# Substitutions in a nanobody against an NlpC/P60 family protein

The target is an NlpC/P60 family protein from Hyphomicrobiales.

Target sequence: MSASFDQIVAEAKSWIGVKFKKGGRDRMGVDCIGLLVNVGRSCGIEINDTTEYSFDPEPAKFQQLVYGQTDPMPFQGLKPGSIILLRQSIFPMHTGILSRDAHGRLSVINANLHKRQVVEQPYTDWKDMVISLRSYKGVV

Starting nanobody (VHH) sequence: QVQLVESGGGLVQPGGRLRLSCAASGFTSSIIIMQWYRQSPGTERELVAAIEIRDGIADYGDSVKGRFTISRDNAKTTVYLEMNSLKPEDTATYYCSAITREGFYWGRGTQVTVSS

Here is the predicted structure of the unmutated complex.
């Protein structure tokens, strides 16, 4: 059975409050890649990971990991359940999952170093930093 | 077909200068960011410079800051890397890359060798 965008959103929301941990890959702590991988796998999506790096990866490795395992999404509609690739400077080194908050407003669920946990933030906090919208492979 | 073609590499003495070019063609969506990476044998690719194509805002890796300059042409299809005060440590294959909303793309690379 194929995963749905609604299932991706529901799974991502279940991670809110999980601690930020560099290289973390479970409910004890995750980083942004760990969140991406765990959400996908919990929805039955085949997705490969690497935990080999002990530092922030070179930007090319990070970008290739994200782009190589996802399909592009159009920016029209900003569909919840999409993966959103973000820059923190000019270099795109962060990811999140697009969602809607309790008031129906667009939000980004992300493992956030400064907040020390997975948080849901307004999309408007990130809109000028968005590089790409992606989907997990096989999502309907 | 999407292509990124680097040129301008070569052999230069320490303290010398080179200008690399990367020409983009075949892209069906706007390029957001173009980047220069470099790689020496046995290492991972290192980010050298990046430029946001729309606004021309640039940033650099610490090892090249103040010595290298990234820029783009008016048509926004070619980026340049002006490399000044070259050191033996700058010896590497230099790769261009492009980020669009749809994908992340690499060029074939051009060799830069700084040797006395």
């Amino acid at each position: 059975m194929s995963a749905s965008f609604d299932q991706i959103v529901a799974e991502a929301k279940s991670w809110i409050g999980v601690k930020f941990k560099k290289g973390g890959r479970d409910r004890m702590g995750v980083d942004c890649i760990g969140l991406l991988v765990n959400v996908g796998r919990s929805c039955g999506i085949e997705i490969n990971d690497t935990t080999e790096y002990s530092f922030d990866p070179e930007p090319a490795k990070f970008q290739q990991l994200v782009y190589g395992q996802t399909d592009p999404m159009p920016f029209q509609g900003l569909k919840p359940g999409s993966i959103i690739l973000l820059r923190q400077s000019i270099f795109p080194m962060h990811t999140g999952i697009l969602s809607r908050d309790a008031h129906g407003r667009l939000s980004v669920i992300n493992a956030n170093l400064h907040k020390r946990q997975v948080v849901e933030q307004p999309y408007t906090d990130w809109k000028d930093m968005v590089i790409s919208l992606r989907s997990y492979k096989g999502v309907v | 077909q999407v292509q990124l073609v680097e040129s301008g590499g070569g052999l230069v003495q320490p303290g010398g200068r080179l200008r690399l070019s990367c020409a983009a063609s075949g892209f069906t969506s706007s390029i957001i960011i173009m980047q220069w990476y470099r790689q020496s044998p046995g290492t991972e690719r290192e980010l050298v410079a990046a430029i946001e194509i729309r606004d021309g805002i640039a940033d650099y890796g610490d090892s090249v800051k103040g010595r290298f300059t990234i820029s783009r042409d008016n048509a926004k299809t070619t980026v340049y890397l002006e490399m000044n005060s070259l050191k033996p440590e700058d010896t590497a294959t230099y790769y261009c890359s492009a980020i669009t909303r749809e994908g992340f793309y690499w060029g074939r690379g051009t060799q830069v060798t700084v040797s006395s």

The target site combines a helical stretch that includes P59, A60, Q63, Q64 and Y67, a strand from I131 to R134, and nearby loops. One loop carries P72 and F75, while another places the positive R87 near the hydrophobic I90, F91 and M93.

All structures and binding outcomes here come from computation, with nothing measured at the bench. Numbering runs sequentially along each chain and follows no antibody scheme. Substitutions are always in the binder, and each variant is compared with the template, the best design up to that point.

## I33->V + I57->T

The pair I33->V + I57->T is predicted to impair binding. In the template, I33 of CDR1 rests against target I90, which I57 of CDR2 only grazes. Valine is shorter and threonine more polar, so I90 may lose hydrophobic cover, but the variant has no reliable structure to confirm this.

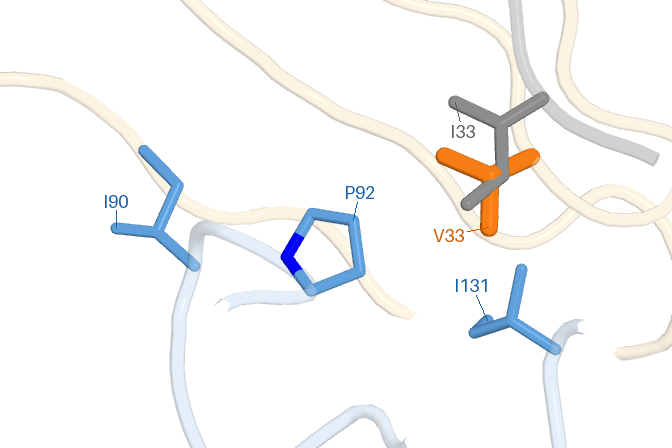
I33->V beside target I90, P92 and I131, with the old side chain gray, the new one orange and target residues blue. Only one of the repeated predictions is pictured each time, with dashes for its possible hydrogen bonds; the text goes by what most predictions agree on, which may be fewer bonds.

## I33->V + A58->F

With I33->V + A58->F, the nanobody is predicted to bind worse. CDR2 residue A58 sits at the fringe of target I90, where a phenyl ring might add contact or crowd the loop. The variant's placement is uncertain, and the effects of the substitutions cannot be separated.

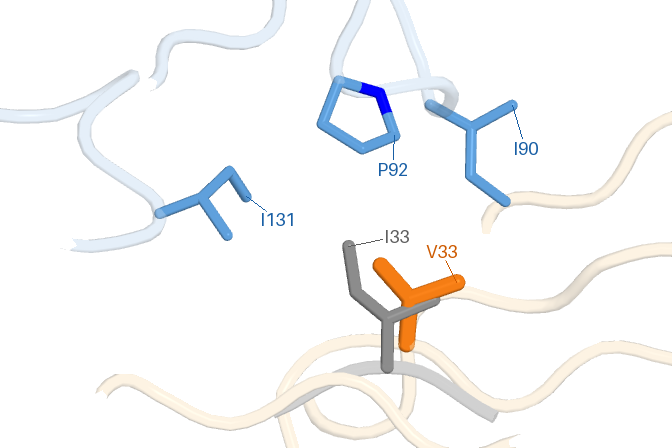
The I33->V substitution of this pair, near target I90, P92 and I131.

## I33->K

On its own, I33->K is predicted to destabilize the complex severely. No dependable binding geometry emerges. Lysine puts a charge where isoleucine meets target I90, and the likely cost is stripping water from that charge against a nonpolar surface.

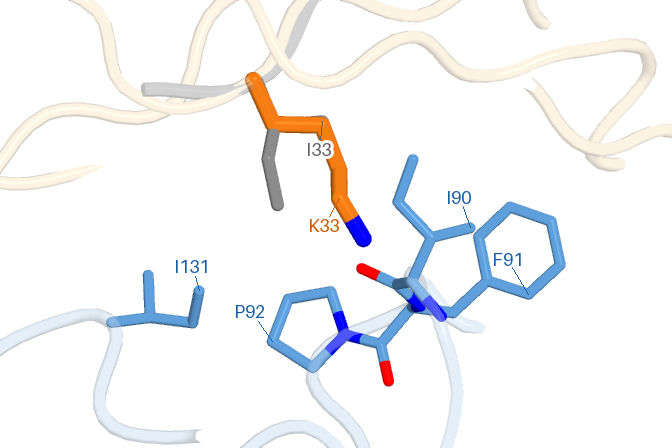
I33->K laid onto the template's pose, with target I90, F91, P92 and I131.

## D59->F

D59->F is expected to reduce affinity. This CDR2 aspartate lies against target I90 and F91, neighbours that might seem to suit an aromatic ring. The ring may be too bulky, although without a trustworthy pose the contacts cannot settle the question.

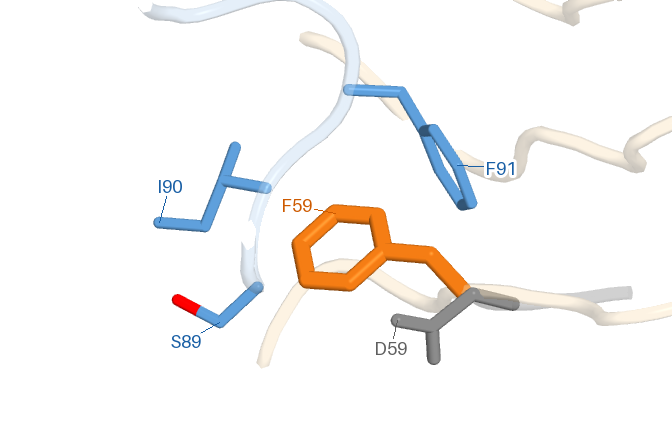
D59->F beside target S89, I90 and F91.

## I33->V + G103->R

Combining I33->V + G103->R is predicted to impair binding. CDR3 residue G103 only brushes target Y67 and R134. An arginine there could repel R134, or the valine could loosen contact with target I90, but the modelled complex is too uncertain to say.

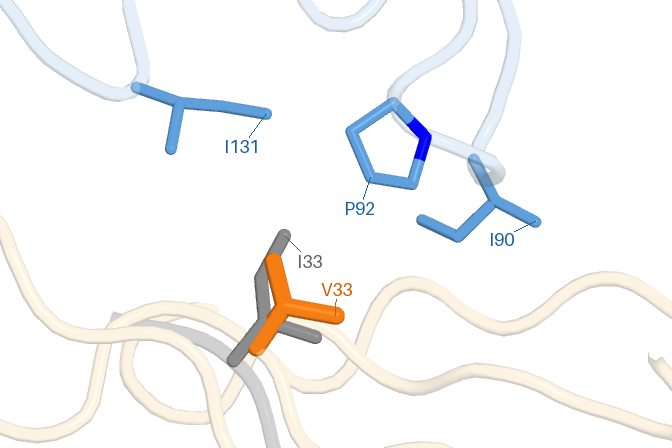
I33->V shown with target I90, P92 and I131.

## I33->S + E52->T

The variant I33->S + E52->T is predicted to bind worse. Serine offers little nonpolar surface to target I90, and threonine cannot reproduce the salt bridge from E52 in CDR2 to target R87. Either loss could matter, though the new contacts are unresolved.

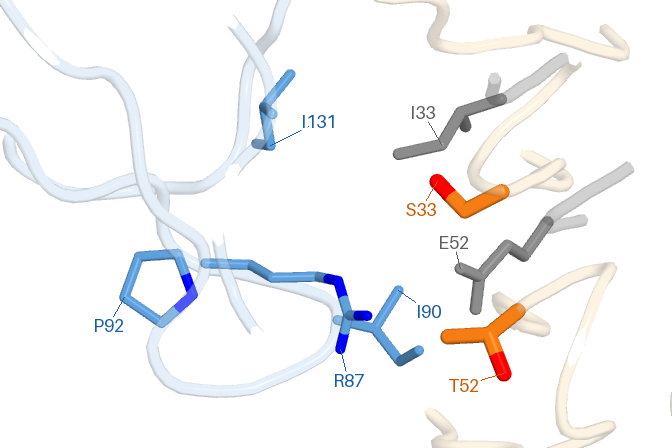
I33->S + E52->T near target R87, I90, P92 and I131.

## I51->P + I99->Y

Together, I51->P + I99->Y are predicted to destabilize the complex, so the starting design remains the template. I51 in CDR2 has marginal contact with target I90, while I99 in CDR3 leans on target P92. Proline could distort the backbone and tyrosine could crowd its neighbours, but no reliable pose is available to test either idea.

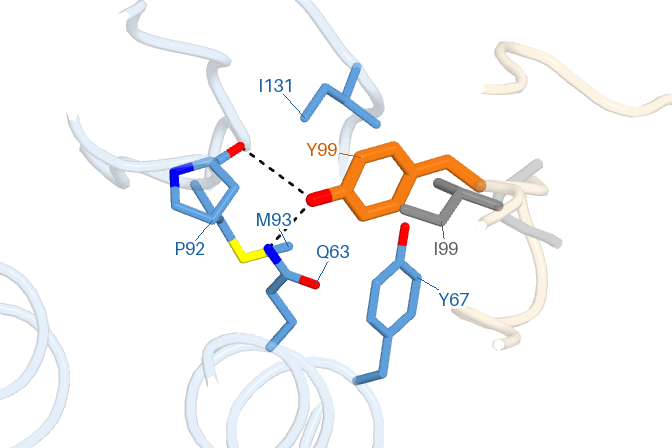
I99->Y among target Q63, Y67, P92, M93 and I131.

## G103->N + F104->L

G103->N + F104->L is predicted to improve binding and becomes the template. In CDR3, L104 keeps the phenylalanine's contacts with target Q63, Q64 and Y67 but gives up A60. N103 just reaches target Y67 and no longer brushes R134. An aliphatic side chain appears sufficient against this helix, though the contacts do not explain the gain.

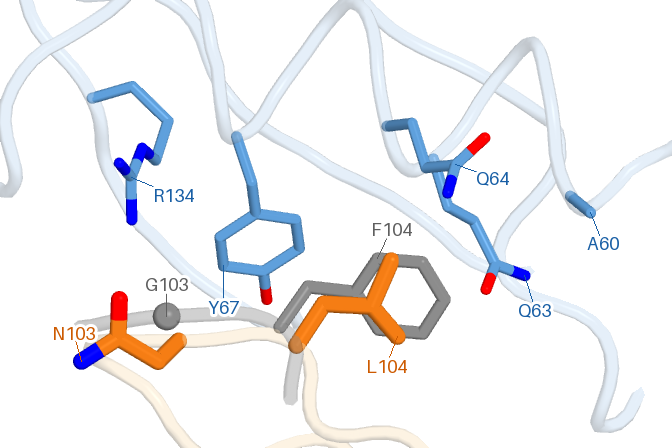
G103->N + F104->L with target A60, Q63, Q64, Y67 and R134.

## R101->L + E102->A

R101->L + E102->A is expected to reduce affinity sharply. In the template's CDR3, R101 lies against target F75 and the backbone of E102 hydrogen-bonds to target R134. Alanine could in principle keep a backbone bond, but the variant cannot be placed with confidence and the cause remains open.

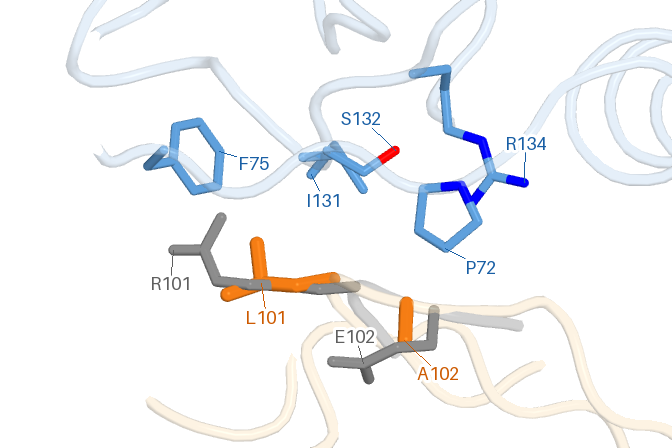
R101->L + E102->A near target P72, F75, I131, S132 and R134.

## A50->V + D59->F

The nanobody carrying A50->V + D59->F is predicted to bind far worse. Both original CDR2 residues contact target I90 and F91, and D59 now also hydrogen-bonds to target S89. No clear pose results, but enlarging both side chains may overfill the space beside this loop.

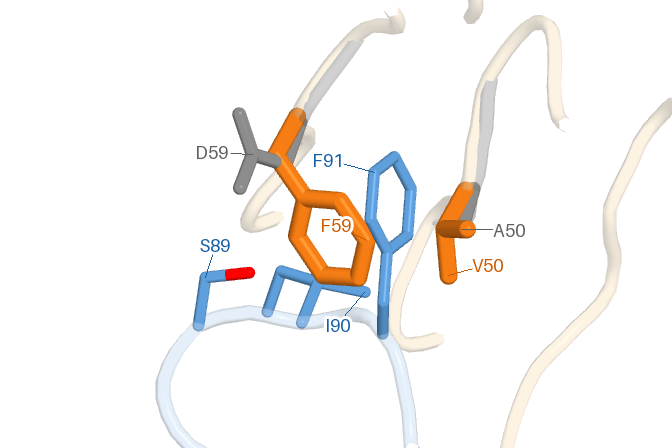
A50->V + D59->F laid onto the template's pose, with target S89, I90 and F91.

## E52->D

E52->D is predicted to stabilize the complex and is carried forward. Aspartate, shorter by a methylene group, keeps the salt bridge to target R87 while giving up contact with I90. Binder D55 now also pairs with R87, and binder R54 hydrogen-bonds to the backbone of target V130.

There are costs: R54 approaches the like charge of R87, binder T100 loses its backbone bond to target Y67, and binder L104 leaves target Q63 and Q64. The shorter acid plausibly draws CDR2 around R87 closely enough to outweigh them.

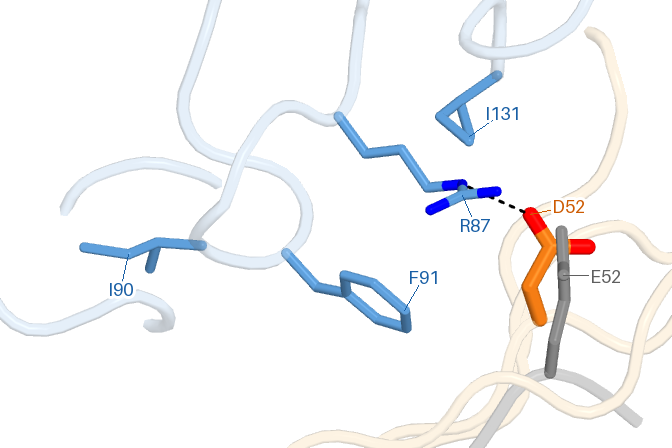
E52->D beside target R87, I90, F91 and I131.

## I99->L + E102->L

I99->L + E102->L is expected to enhance affinity, and both substitutions enter the template. Where I99 contacts only target I131, L99 reaches Q63, Y67 and M93 as well, suggesting that its branching fits this recess better. L102 retains the contact with target P72 and the backbone bond to R134, but loses the glutamate's bond to the backbone of F75.

Elsewhere, binder I33 meets target M93, while binder T100 and L104 regain Y67 and Q63, respectively. Hydrogen bonds from binder R101 to target L133 and from binder N103 to R134 disappear. Better packing may compensate, though neither leucine can be credited alone.

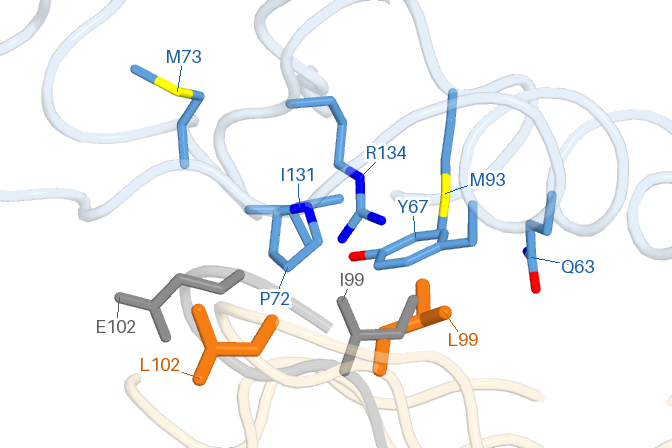
I99->L + E102->L among target Q63, Y67, P72, M93, I131 and R134.

## Q35->W + D59->V

Q35->W + D59->V is predicted to impair binding greatly. In CDR1, tryptophan lies against target P59 and Q63 in place of the glutamine's hydrogen bond to Q63. V59 touches target I90 and F91 but lacks the aspartate's bond to the F91 backbone. Binder Y37 also loses its bond to Q63, and binder L104 leaves target Y67. Nonpolar contact seems a poor replacement for these polar links.

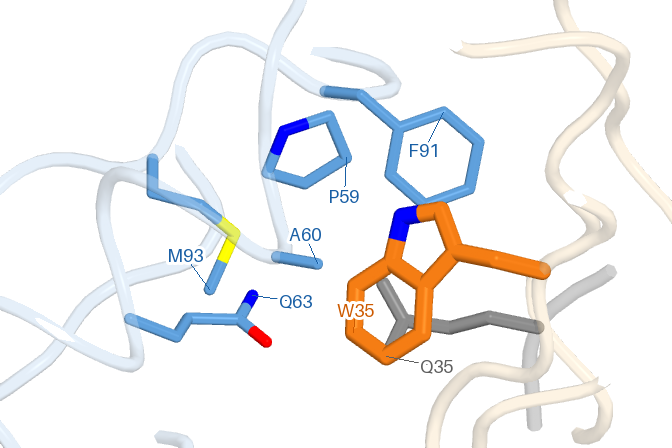
Q35->W near target P59, A60, Q63, F91 and M93.

## D52->M + R101->N

With D52->M + R101->N, the design is predicted to bind worse. M52 contacts target R87 and I90 without a salt bridge. N101 stays against target F75 and trades bonds to the V130 and I131 backbone for bonds to M73, S132, L133 and R134. Binder R54 loses its bond to V130, and binder I33 shifts from target M93 to P92. The lost charge pairing may outweigh the new hydrogen bonds.

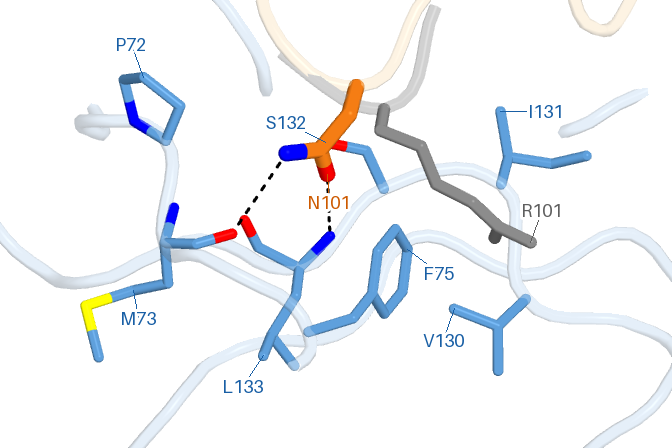
R101->N with target M73, F75, V130, I131, S132 and L133.

## D52->E

The reversal D52->E is predicted to destabilize the complex markedly. Glutamate now only skims target R87 and I90, and neither it nor binder D55 forms a salt bridge to R87. Binder R54 loses target V130, and binder I33 loses target M93. Since the charge is unchanged, side-chain length is the likely cause.

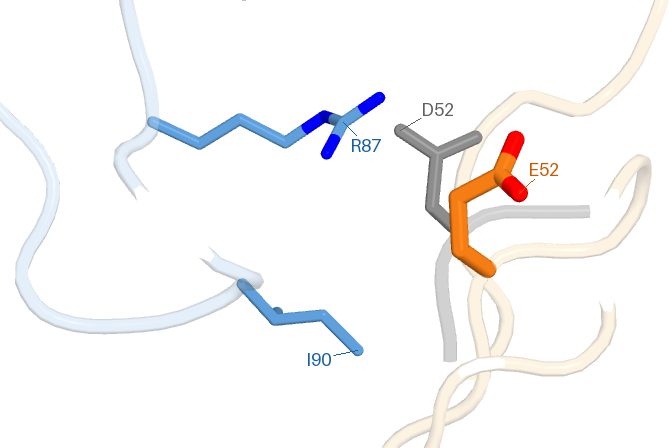
D52->E beside target R87 and I90.

## L99->R + L102->D

L99->R + L102->D is expected to reduce affinity substantially. Charges replace leucines that sit against target Q63, Y67, M93 and I131 (position 99) and P72 (position 102). The resulting geometry is uncertain, but burying charge on these largely nonpolar surfaces is probably costly.

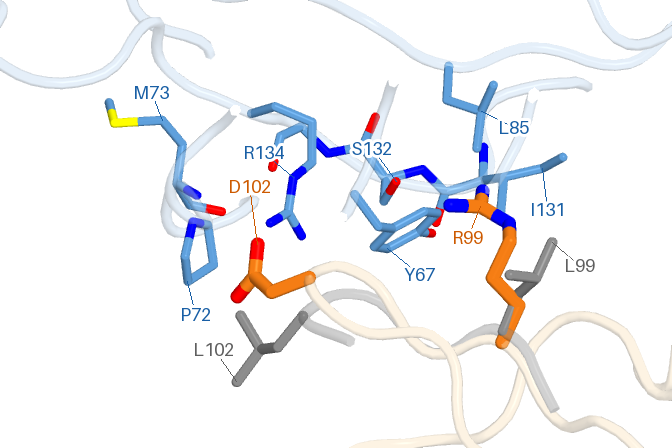
L99->R + L102->D laid onto the template's pose, with target Y67, P72, L85, I131 and R134.

## L99->N + R101->D

The variant L99->N + R101->D is predicted to bind much worse. N99 hydrogen-bonds to target Q63 and Y67 and still touches I131, but loses M93. D101 keeps target F75 yet cannot donate the arginine's bonds to the V130 and I131 backbone. Binder I33, D59 and L104 also lose links to target M93, F91 and Q64, respectively. The added polar bonds apparently fail to repay these losses.

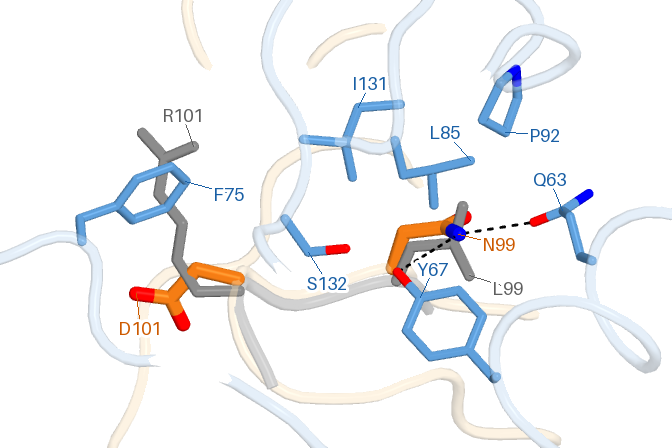
L99->N + R101->D among target Q63, Y67, F75, I131 and S132.

## R101->F + L102->E

R101->F + L102->E is predicted to impair binding strongly. F101 spreads over target M73, P74, F75 and S132 and bonds to R134 through its backbone, but the bonds to V130 and I131 are gone. E102 keeps the leucine's contacts. Binder I33 loses target M93, binder D59 its bond to F91, and binder L99 its contact with I131, suggesting that the local gain disturbs the wider fit.

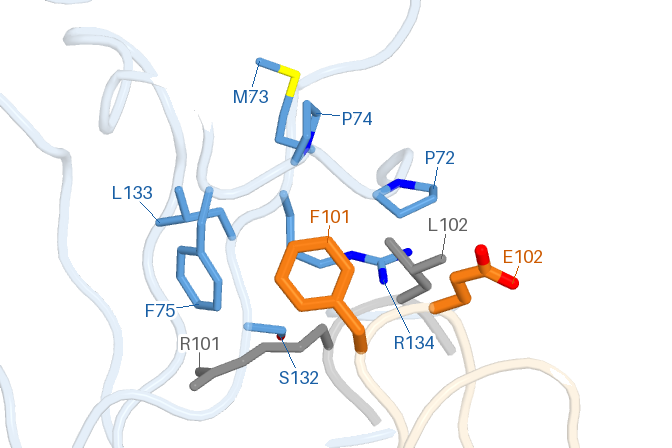
R101->F + L102->E near target P72, M73, P74, F75, S132 and R134.

## The design with E52->D + I99->L + E102->L + G103->N + F104->L

This is the best design overall, and it is predicted to bind far better than the starting nanobody, with a confidently modelled interface.

Final sequence: QVQLVESGGGLVQPGGRLRLSCAASGFTSSIIIMQWYRQSPGTERELVAAIDIRDGIADYGDSVKGRFTISRDNAKTTVYLEMNSLKPEDTATYYCSALTRLNLYWGRGTQVTVSS

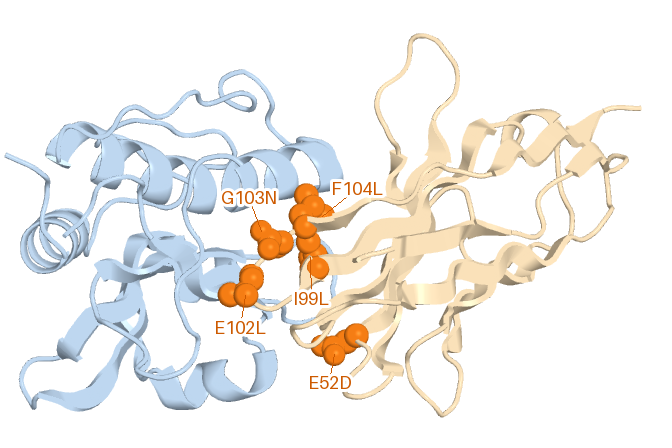
The whole final complex, with the target pale blue, the binder pale orange and side chains that differ from the start as orange spheres.

## What this target wants from a binder

Around target R87, the predictions favor a short acid at binder position 52, supported by D55. This is the clearest lesson, because single substitutions in both directions prefer aspartate to glutamate. Beside target I90 and F91, they favor keeping the binder's hydrophobic I33, small A50 and hydrogen-bonding D59.

In CDR3, the favored pattern is leucine at 99, 102 and 104, with R101 reaching the target backbone at V130 and I131, although all of this evidence comes from paired substitutions. Along the target helix, binder Q35 and Y37 hydrogen-bond to Q63. The binder framework also pairs E44 with target K61 and sets L47 and W106 against nonpolar surface, but no framework position is varied here.

The predictions argue against charge at binder position 33 and extra bulk at 59. Less directly, they also argue against polar or charged residues at 99, larger side chains at 35 and 50, and replacing R101. Added contacts alone are a poor guide, since several variants gain them while losing the polar links that appear to hold the interface in register.